The target is the circadian clock protein KaiB from a Deltaproteobacteria bacterium.

Target sequence: MKPSKNSPATACEPFKFILFVAGQELNSVLAGENLRRLCQEHLPGRHSIEIIDVFQNMEIAFKNNIIITPTLIKVAPDPTVTIFGNLSDSKKLMHVLRP

Starting minibinder: SSEEEEFEDDDDELVDAGVDLPFMKVIIKKVAKKLSKKEAKKLIRLLKKIIKLIIEFLKEEDNKDESKREKILKLIQEEQKTIFKLIYKKLKKQ

The predicted pose of the binder on its target:
Amino acid sequence: MKPSKNSPATACEPFKFILFVAGQELNSVLAGENLRRLCQEHLPGRHSIEIIDVFQNMEIAFKNNIIITPTLIKVAPDPTVTIFGNLSDSKKLMHVLRP
Amino acid sequence: SSEEEEFEDDDDELVDAGVDLPFMKVIIKKVAKKLSKKEAKKLIRLLKKIIKLIIEFLKEEDNKDESKREKILKLIQEEQKTIFKLIYKKLKKQ
Repeated sequence: MKPSKNSPATACEPFKFILFVAGQELNSVLAGENLRRLCQEHLPGRHSIEIIDVFQNMEIAFKNNIIITPTLIKVAPDPTVTIFGNLSDSKKLMHVLRP
Repeated sequence: SSEEEEFEDDDDELVDAGVDLPFMKVIIKKVAKKLSKKEAKKLIRLLKKIIKLIIEFLKEEDNKDESKREKILKLIQEEQKTIFKLIYKKLKKQ
């Protein structure tokens, strides 16, 4: 199955995103869909996305000062960047992708 | 009908701008009966301020003013910290 200690698929993930969402609320669903689409289009094989539902993870949301959803945080590479909203305007995310 | 538009002015603007309201409303509900009158007035003022900043942040989409967007983002983040300093203990005490 795996020929070595290393997984070749994991060596190319320079962008790490955390997306805070509120269950199945409209803008949270849209943000997830838009984020996945934009990352696949512009960062194929070079991204990871963690989605945190604030209703199921309220302590994590509070520790991160999350009051509004959806909230996207690019945690890698530096610098850390925060974006609010459903990401229908790709320009906000595009600025983050151009280091 | 046009009367419906009058009653949902702020909520509709936030949703149209790309924000979900239910989590903020849950936070407010959890702390509402645990706040003094003074604390409640402060929370309302802070929430109104952060809402205006969020709308302003989202409107900067057609602008190349990245410096302004970054300043607005920093203000939002500071207001979020201030709000949680006010309410965090109340949120833990369910």

All structures and binding effects described here are model predictions, and experiments might show otherwise.

The first step, p.Gln77Leu in the binder's fourth helix, was expected to help. Glutamine had hydrogen-bonded to Thr82 on a target strand, whereas leucine lay against the same residue. Threonine offers a methyl group as well as a hydroxyl, so a nonpolar neighbor may have suited it better. This design became the template.

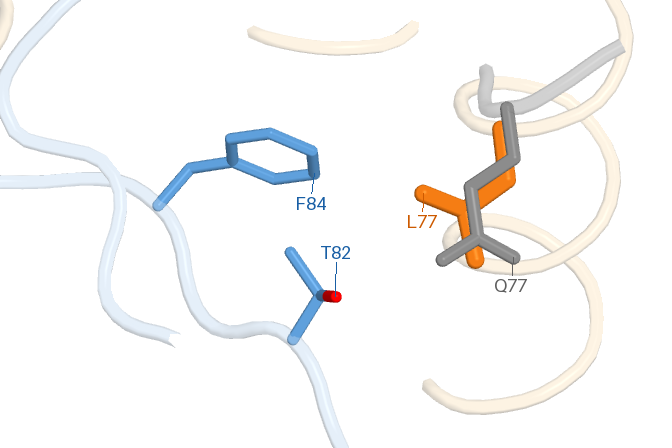
The p.Gln77Leu swap beside target Thr82 and Phe84, with the old side chain gray, the new one orange and target residues blue. Only one of the repeated predictions is pictured each time, with dashes for its possible hydrogen bonds; the text goes by what most predictions agree on, which may be fewer bonds.

The pair p.Gly18Asn/p.Phe84Met was predicted to bind much more weakly. In the first helix, Asn18 kept glycine's backbone hydrogen bond to the target's Asn86, but binder Val15 lost its bond to target Asn27. In the fourth helix, Met84 retained the ring's contacts with target Phe62, Asn65 and Ile67, though not Ile66. Neither swap could yet be singled out.

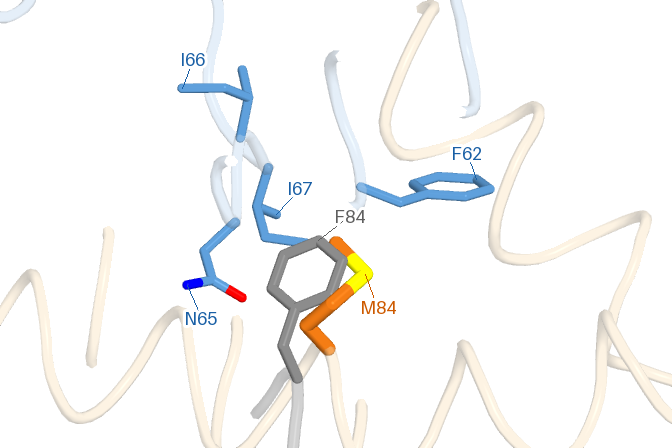
The p.Phe84Met swap with target Phe62, Asn65, Ile66 and Ile67.

Taken alone, p.Gly18Asn was also predicted to be severely damaging. The binder could no longer be placed reliably on the target. Glycine fits tight spaces and adopts backbone angles that other residues resist, which may have mattered so close to the target's Asn86 in this template.

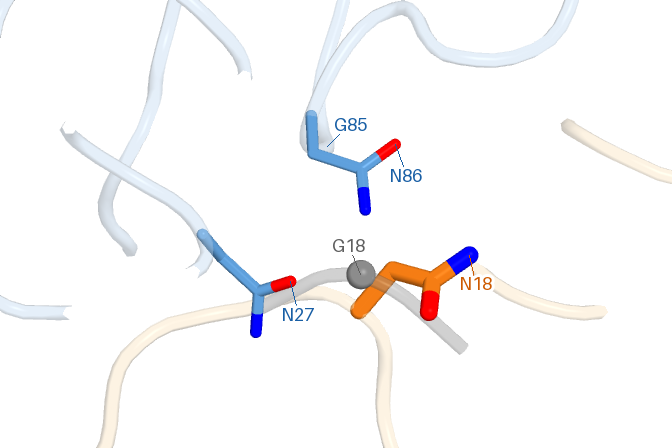
The p.Gly18Asn swap near target Asn27, Gly85 and Asn86.

Next, p.Val19Thr, in the loop after the binder's first helix, was expected to hurt badly. Threonine still touched the target's Ile68, but the backbone bond to target Asn27 disappeared, as did binder Asp20's bonds to the backbone of target Asn27 and Ser28. Although the two side chains are similar in shape, a hydroxyl beside a hydrophobic partner may have unsettled the loop.

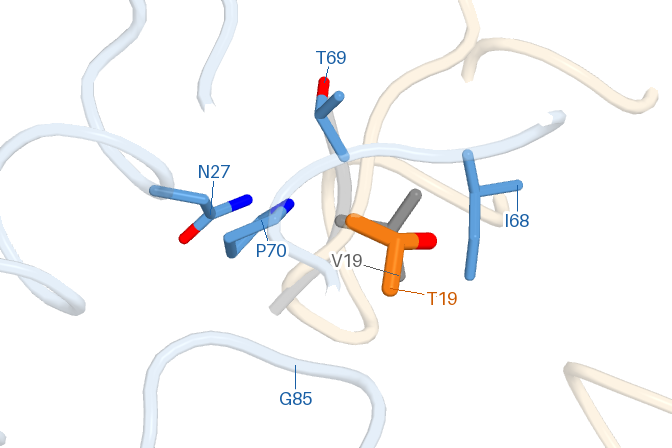
The p.Val19Thr swap among target Asn27, Ile68, Thr69 and Pro70.

In the fourth helix, p.Glu66Asp was predicted to be tolerated, with little change. Glutamate had rested against the target's His95, and the shorter aspartate did so while also making a hydrogen bond. Either acid apparently served, and the template kept Glu66.

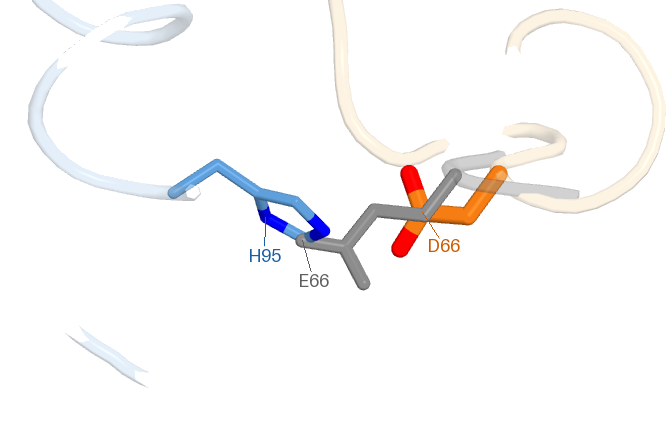
The p.Glu66Asp swap beside target His95.

A much weaker complex was predicted for p.Asp20Arg/p.Phe23Tyr. Asp20 had hydrogen-bonded to the target's Asn27 and Ser28 despite lying near the like-charged Glu25. Arginine removed that charge conflict but kept only the backbone bond to target Thr69. In the second helix, Tyr23 bonded to the backbone of target Ile66 and Ile67 but lost Phe55 and Phe62. Backbone bonds from binder residues 15, 18 and 19 also vanished, suggesting that the whole segment had been disturbed.

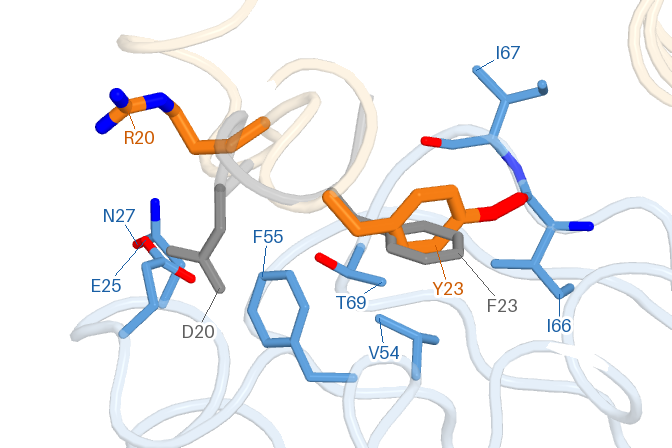
The p.Asp20Arg/p.Phe23Tyr swaps with target Glu25, Asn27, Phe55, Ile66, Ile67 and Thr69.

The step p.Phe23Met/p.Ile83Met was expected to do serious harm, and it yielded no dependable binding arrangement. Phe23 had occupied a hydrophobic patch formed by target Val54, Phe55, Ala61, Phe62, Ile66 and Ile67, while binder Ile83 had leaned on the same Ile67. Flexible methionines may have filled this region less well than a ring and a branched chain.

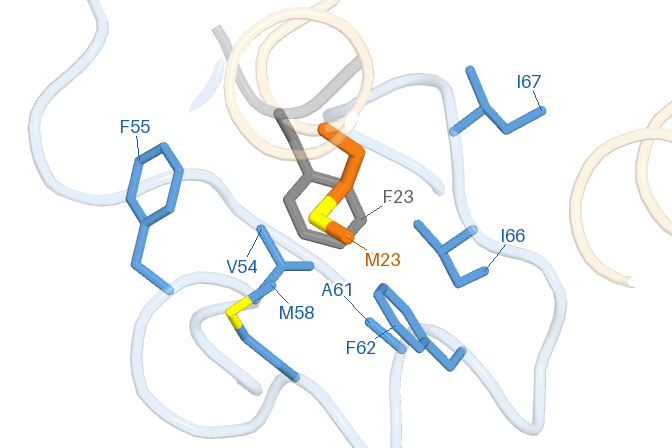
The p.Phe23Met swap amid target Val54, Phe55, Ala61, Phe62, Ile66 and Ile67.

With p.Ile27Leu/p.Glu66Tyr/p.Gln80Tyr, predicted binding fell sharply. Leu27 in the second helix kept the target's Phe62 but lost Ile67, and Tyr66 gave up His95 without finding a lasting partner. In the fourth helix, Tyr80 exchanged glutamine's bond to the backbone of target Asn65 for one to Ile66. Any of these changes could have contributed.

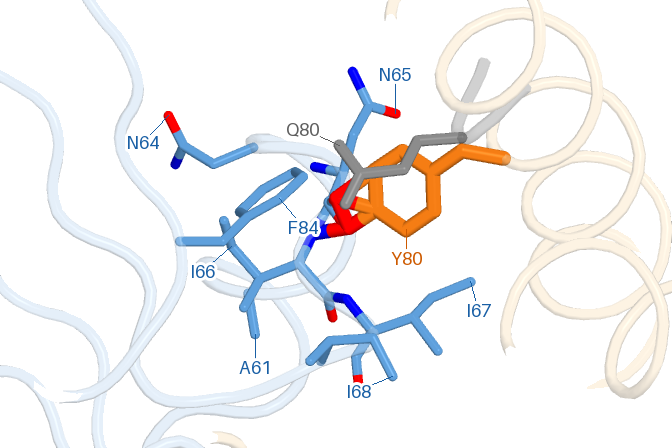
The p.Gln80Tyr swap near target Asn65, Ile66, Ile67 and Ile68.

The combination p.Leu58Phe/p.Gln80Asn/p.Phe84Glu was predicted to be highly damaging, leaving the binder's position uncertain. It enlarged a third-helix residue that had only grazed target Phe84, Gly85 and Lys92, shortened the amide that reached target Asn65, and put a charge where a ring had met target Phe62 and Ile67. Burying that charge was a plausible cost, though it was not tested separately.

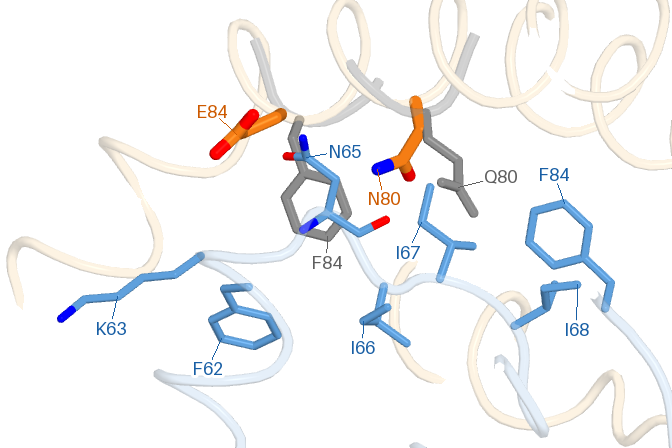
The p.Gln80Asn/p.Phe84Glu swaps, overlaid on the template's pose, with target Phe62, Asn65, Ile66 and Ile67.

By itself, p.Phe23Met was expected to hurt greatly. Methionine reached the target's Val54, Phe62 and Ile67 but not Phe55, Ala61 or Ile66, and binder Asp20 lost its hydrogen bonds to target Asn27 and Ser28. Hydrophobicity alone was apparently insufficient, and the broad ring may also have held the preceding loop in position.

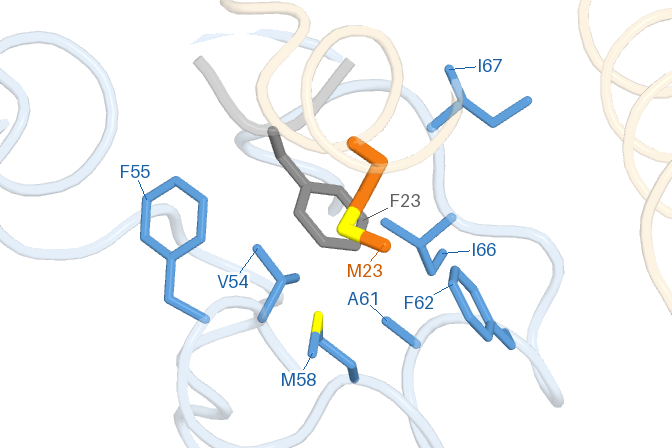
The p.Phe23Met swap with target Val54, Phe55, Ala61, Phe62, Ile66 and Ile67.

The pair p.Glu60Tyr/p.Leu73Val was predicted to be advantageous. In the third helix, Glu60 had made no persistent contact, and tyrosine merely brushed the target's Lys92. In the fourth, valine preserved leucine's contacts with target Thr82 and Phe84. Elsewhere, binder Ile50 reached target Ile68, and binder Gln80 gained bonds to the backbone of target Ile67 and Ile68. The helices may have settled closer, although neither swap could be credited alone. Both entered the template.

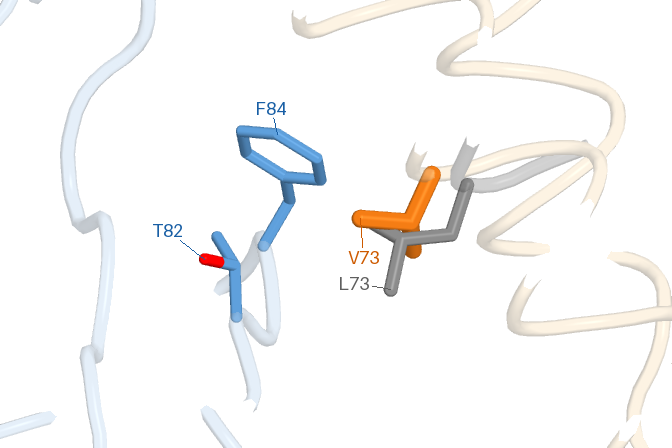
The p.Leu73Val swap beside target Thr82 and Phe84.

Predicted binding was essentially unchanged by p.Gln80Glu. Glutamate still lay against the target's Asn65 and Ile67 and bonded to the Ile67 backbone, but the bonds to Asn65 and Ile68 were gone. The contacts did not explain why this cost so little. Gln80 was retained.

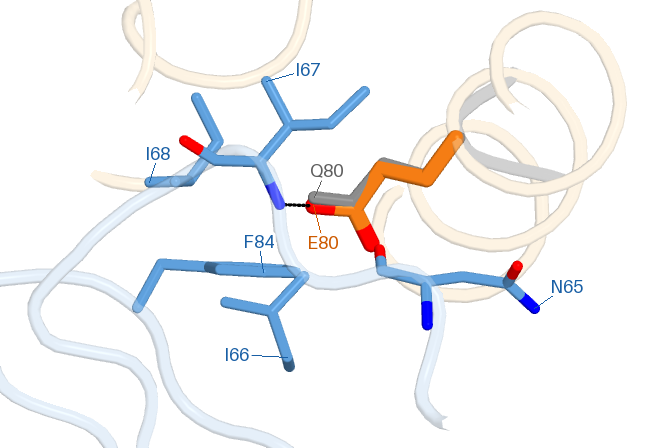
The p.Gln80Glu swap near target Asn65, Ile67 and Ile68.

The swap p.Asp20His was predicted to weaken binding. Histidine stayed beside the target's Glu25 and kept the backbone bond to Thr69, but made none of aspartate's bonds to Asn27 and Ser28. A small carboxylate is well suited to accepting hydrogen bonds from backbone amides, and this probably outweighed any repulsion from Glu25.

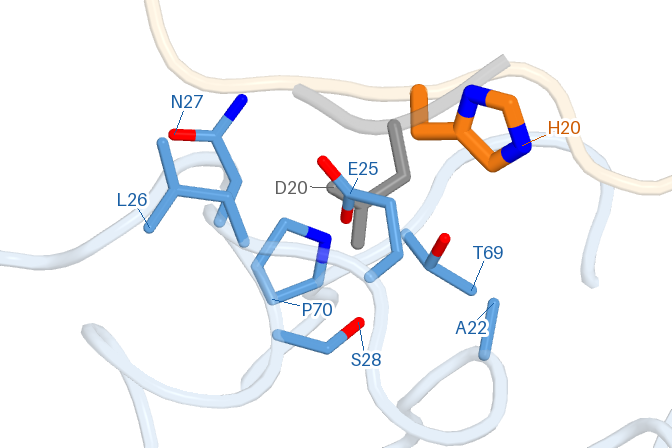
The p.Asp20His swap among target Glu25, Asn27, Ser28 and Thr69.

At the binder's position 84, p.Phe84Lys was expected to hurt. Lysine hydrogen-bonded to the target's Asn65 and the backbone of Phe62, and still lay along Phe62, but lost Ile66 and Ile67. The new polar bonds apparently did not repay the lost nonpolar contact.

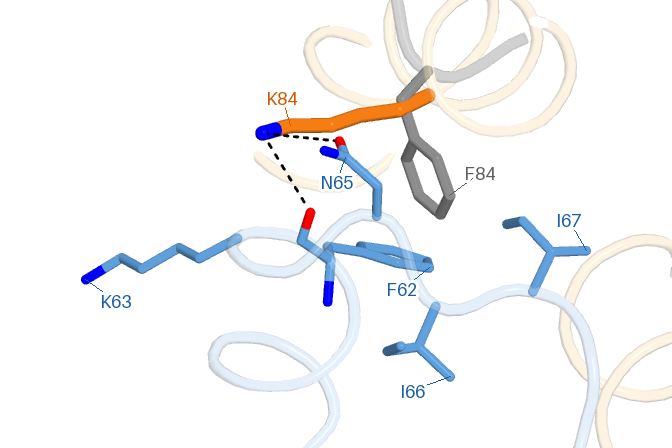
The p.Phe84Lys swap with target Phe62, Asn65, Ile66 and Ile67.

The step p.Phe84Thr was likewise predicted to bind more weakly. Threonine touched the target's Phe62, Asn65 and Ile67 and bonded to Asn65, while binder Ile27 lost its contact with Ile67. A small polar residue probably covered too little of this hydrophobic surface.

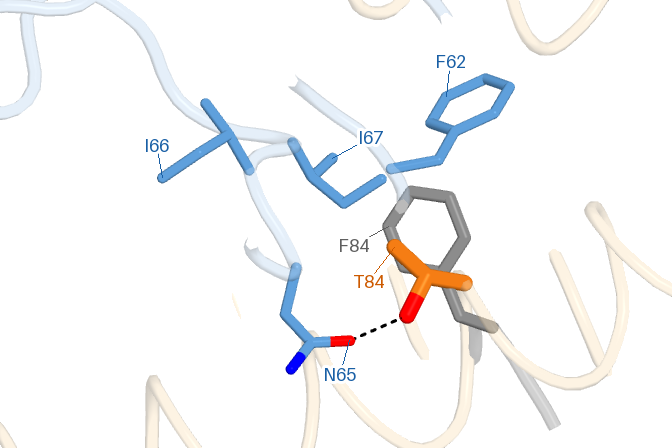
The p.Phe84Thr swap with target Phe62, Asn65, Ile66 and Ile67.

For p.Glu61Thr/p.Leu91Pro, the predicted effect was damaging. Threonine in the third helix remained against the target's Asp89 and removed a like-charge pairing, but proline gave up leucine's contact with target Phe62. Proline also lacks the amide hydrogen that helices rely on, so it may have frayed the end of the fourth helix and masked any benefit.

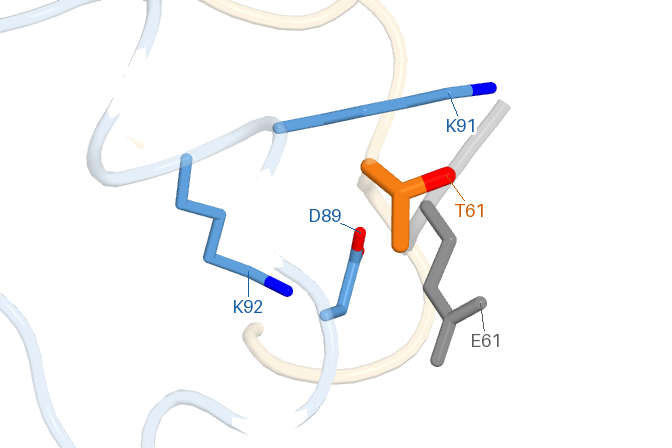
The p.Glu61Thr swap near target Asp89, Lys91 and Lys92.

The combination p.Gly18Asn/p.Pro22Ala/p.Phe84Met was predicted to bind more tightly, and it became the template. Asn18 kept the backbone bond to the target's Asn86, Ala22 replaced proline against target Glu25, and Met84 met target Phe62, Asn65 and Ile67. Binder Asp16 took over Val15's backbone bond to target Asn27, binder Ala17 bonded to Asn86, and binder Asp20 added a bond to Asn27 while losing some contact with Thr69.

The swaps at 18 and 84 had together been strongly unfavorable before. Removing the rigid proline at the start of the second helix may have let the loop accommodate Asn18, but the template had also acquired Tyr60 and Val73, so the reversal could not be assigned to Ala22 alone.

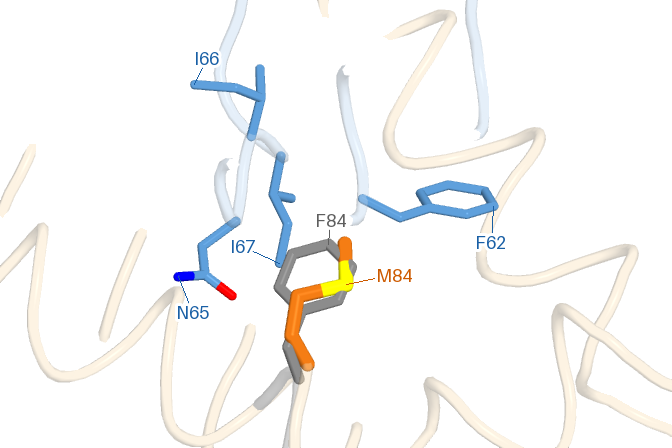
The p.Phe84Met swap against target Phe62, Asn65, Ile66 and Ile67.

This design, carrying p.Gly18Asn/p.Pro22Ala/p.Glu60Tyr/p.Leu73Val/p.Gln77Leu/p.Phe84Met, was the best overall. It was predicted to bind far more tightly than the starting minibinder, with a confidently modelled interface.

Final sequence: SSEEEEFEDDDDELVDANVDLAFMKVIIKKVAKKLSKKEAKKLIRLLKKIIKLIIEFLKYEDNKDESKREKIVKLILEEQKTIMKLIYKKLKKQ

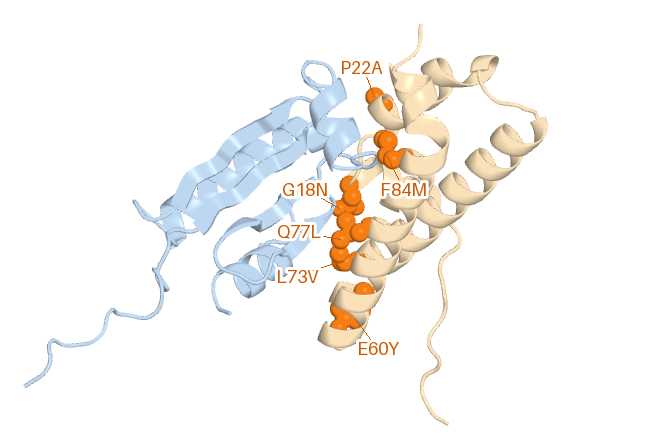
The final complex, with the target pale blue, the binder pale orange and side chains that differ from the start shown as orange spheres.

The predictions favored a binder that covered the target's hydrophobic surface around Phe55, Phe62 and Ile67, using phenylalanine at binder position 23 and a large nonpolar residue at 84, supported by Ile27, Ile83 and Leu91. They also favored a hydrogen-bonded segment at binder positions 16 to 20, facing target Asn27, Ser28, Thr69 and Asn86, with valine at 19 and aspartate at 20. Near the target's Thr82 and Phe84, the preferred designs had aliphatic residues at binder positions 73 and 77, although Leu77 no longer made a clear contact in the final model. Either acid served at binder position 66, and glutamine or glutamate at 80.

The changes to avoid, by these predictions, were methionine at binder position 23, polar residues at 19 or 84, and replacing Asp20 merely to relieve a nearby like charge. Asparagine at 18 was favored only in the company of other swaps, and added hydrogen bonds did not compensate for lost hydrophobic fit.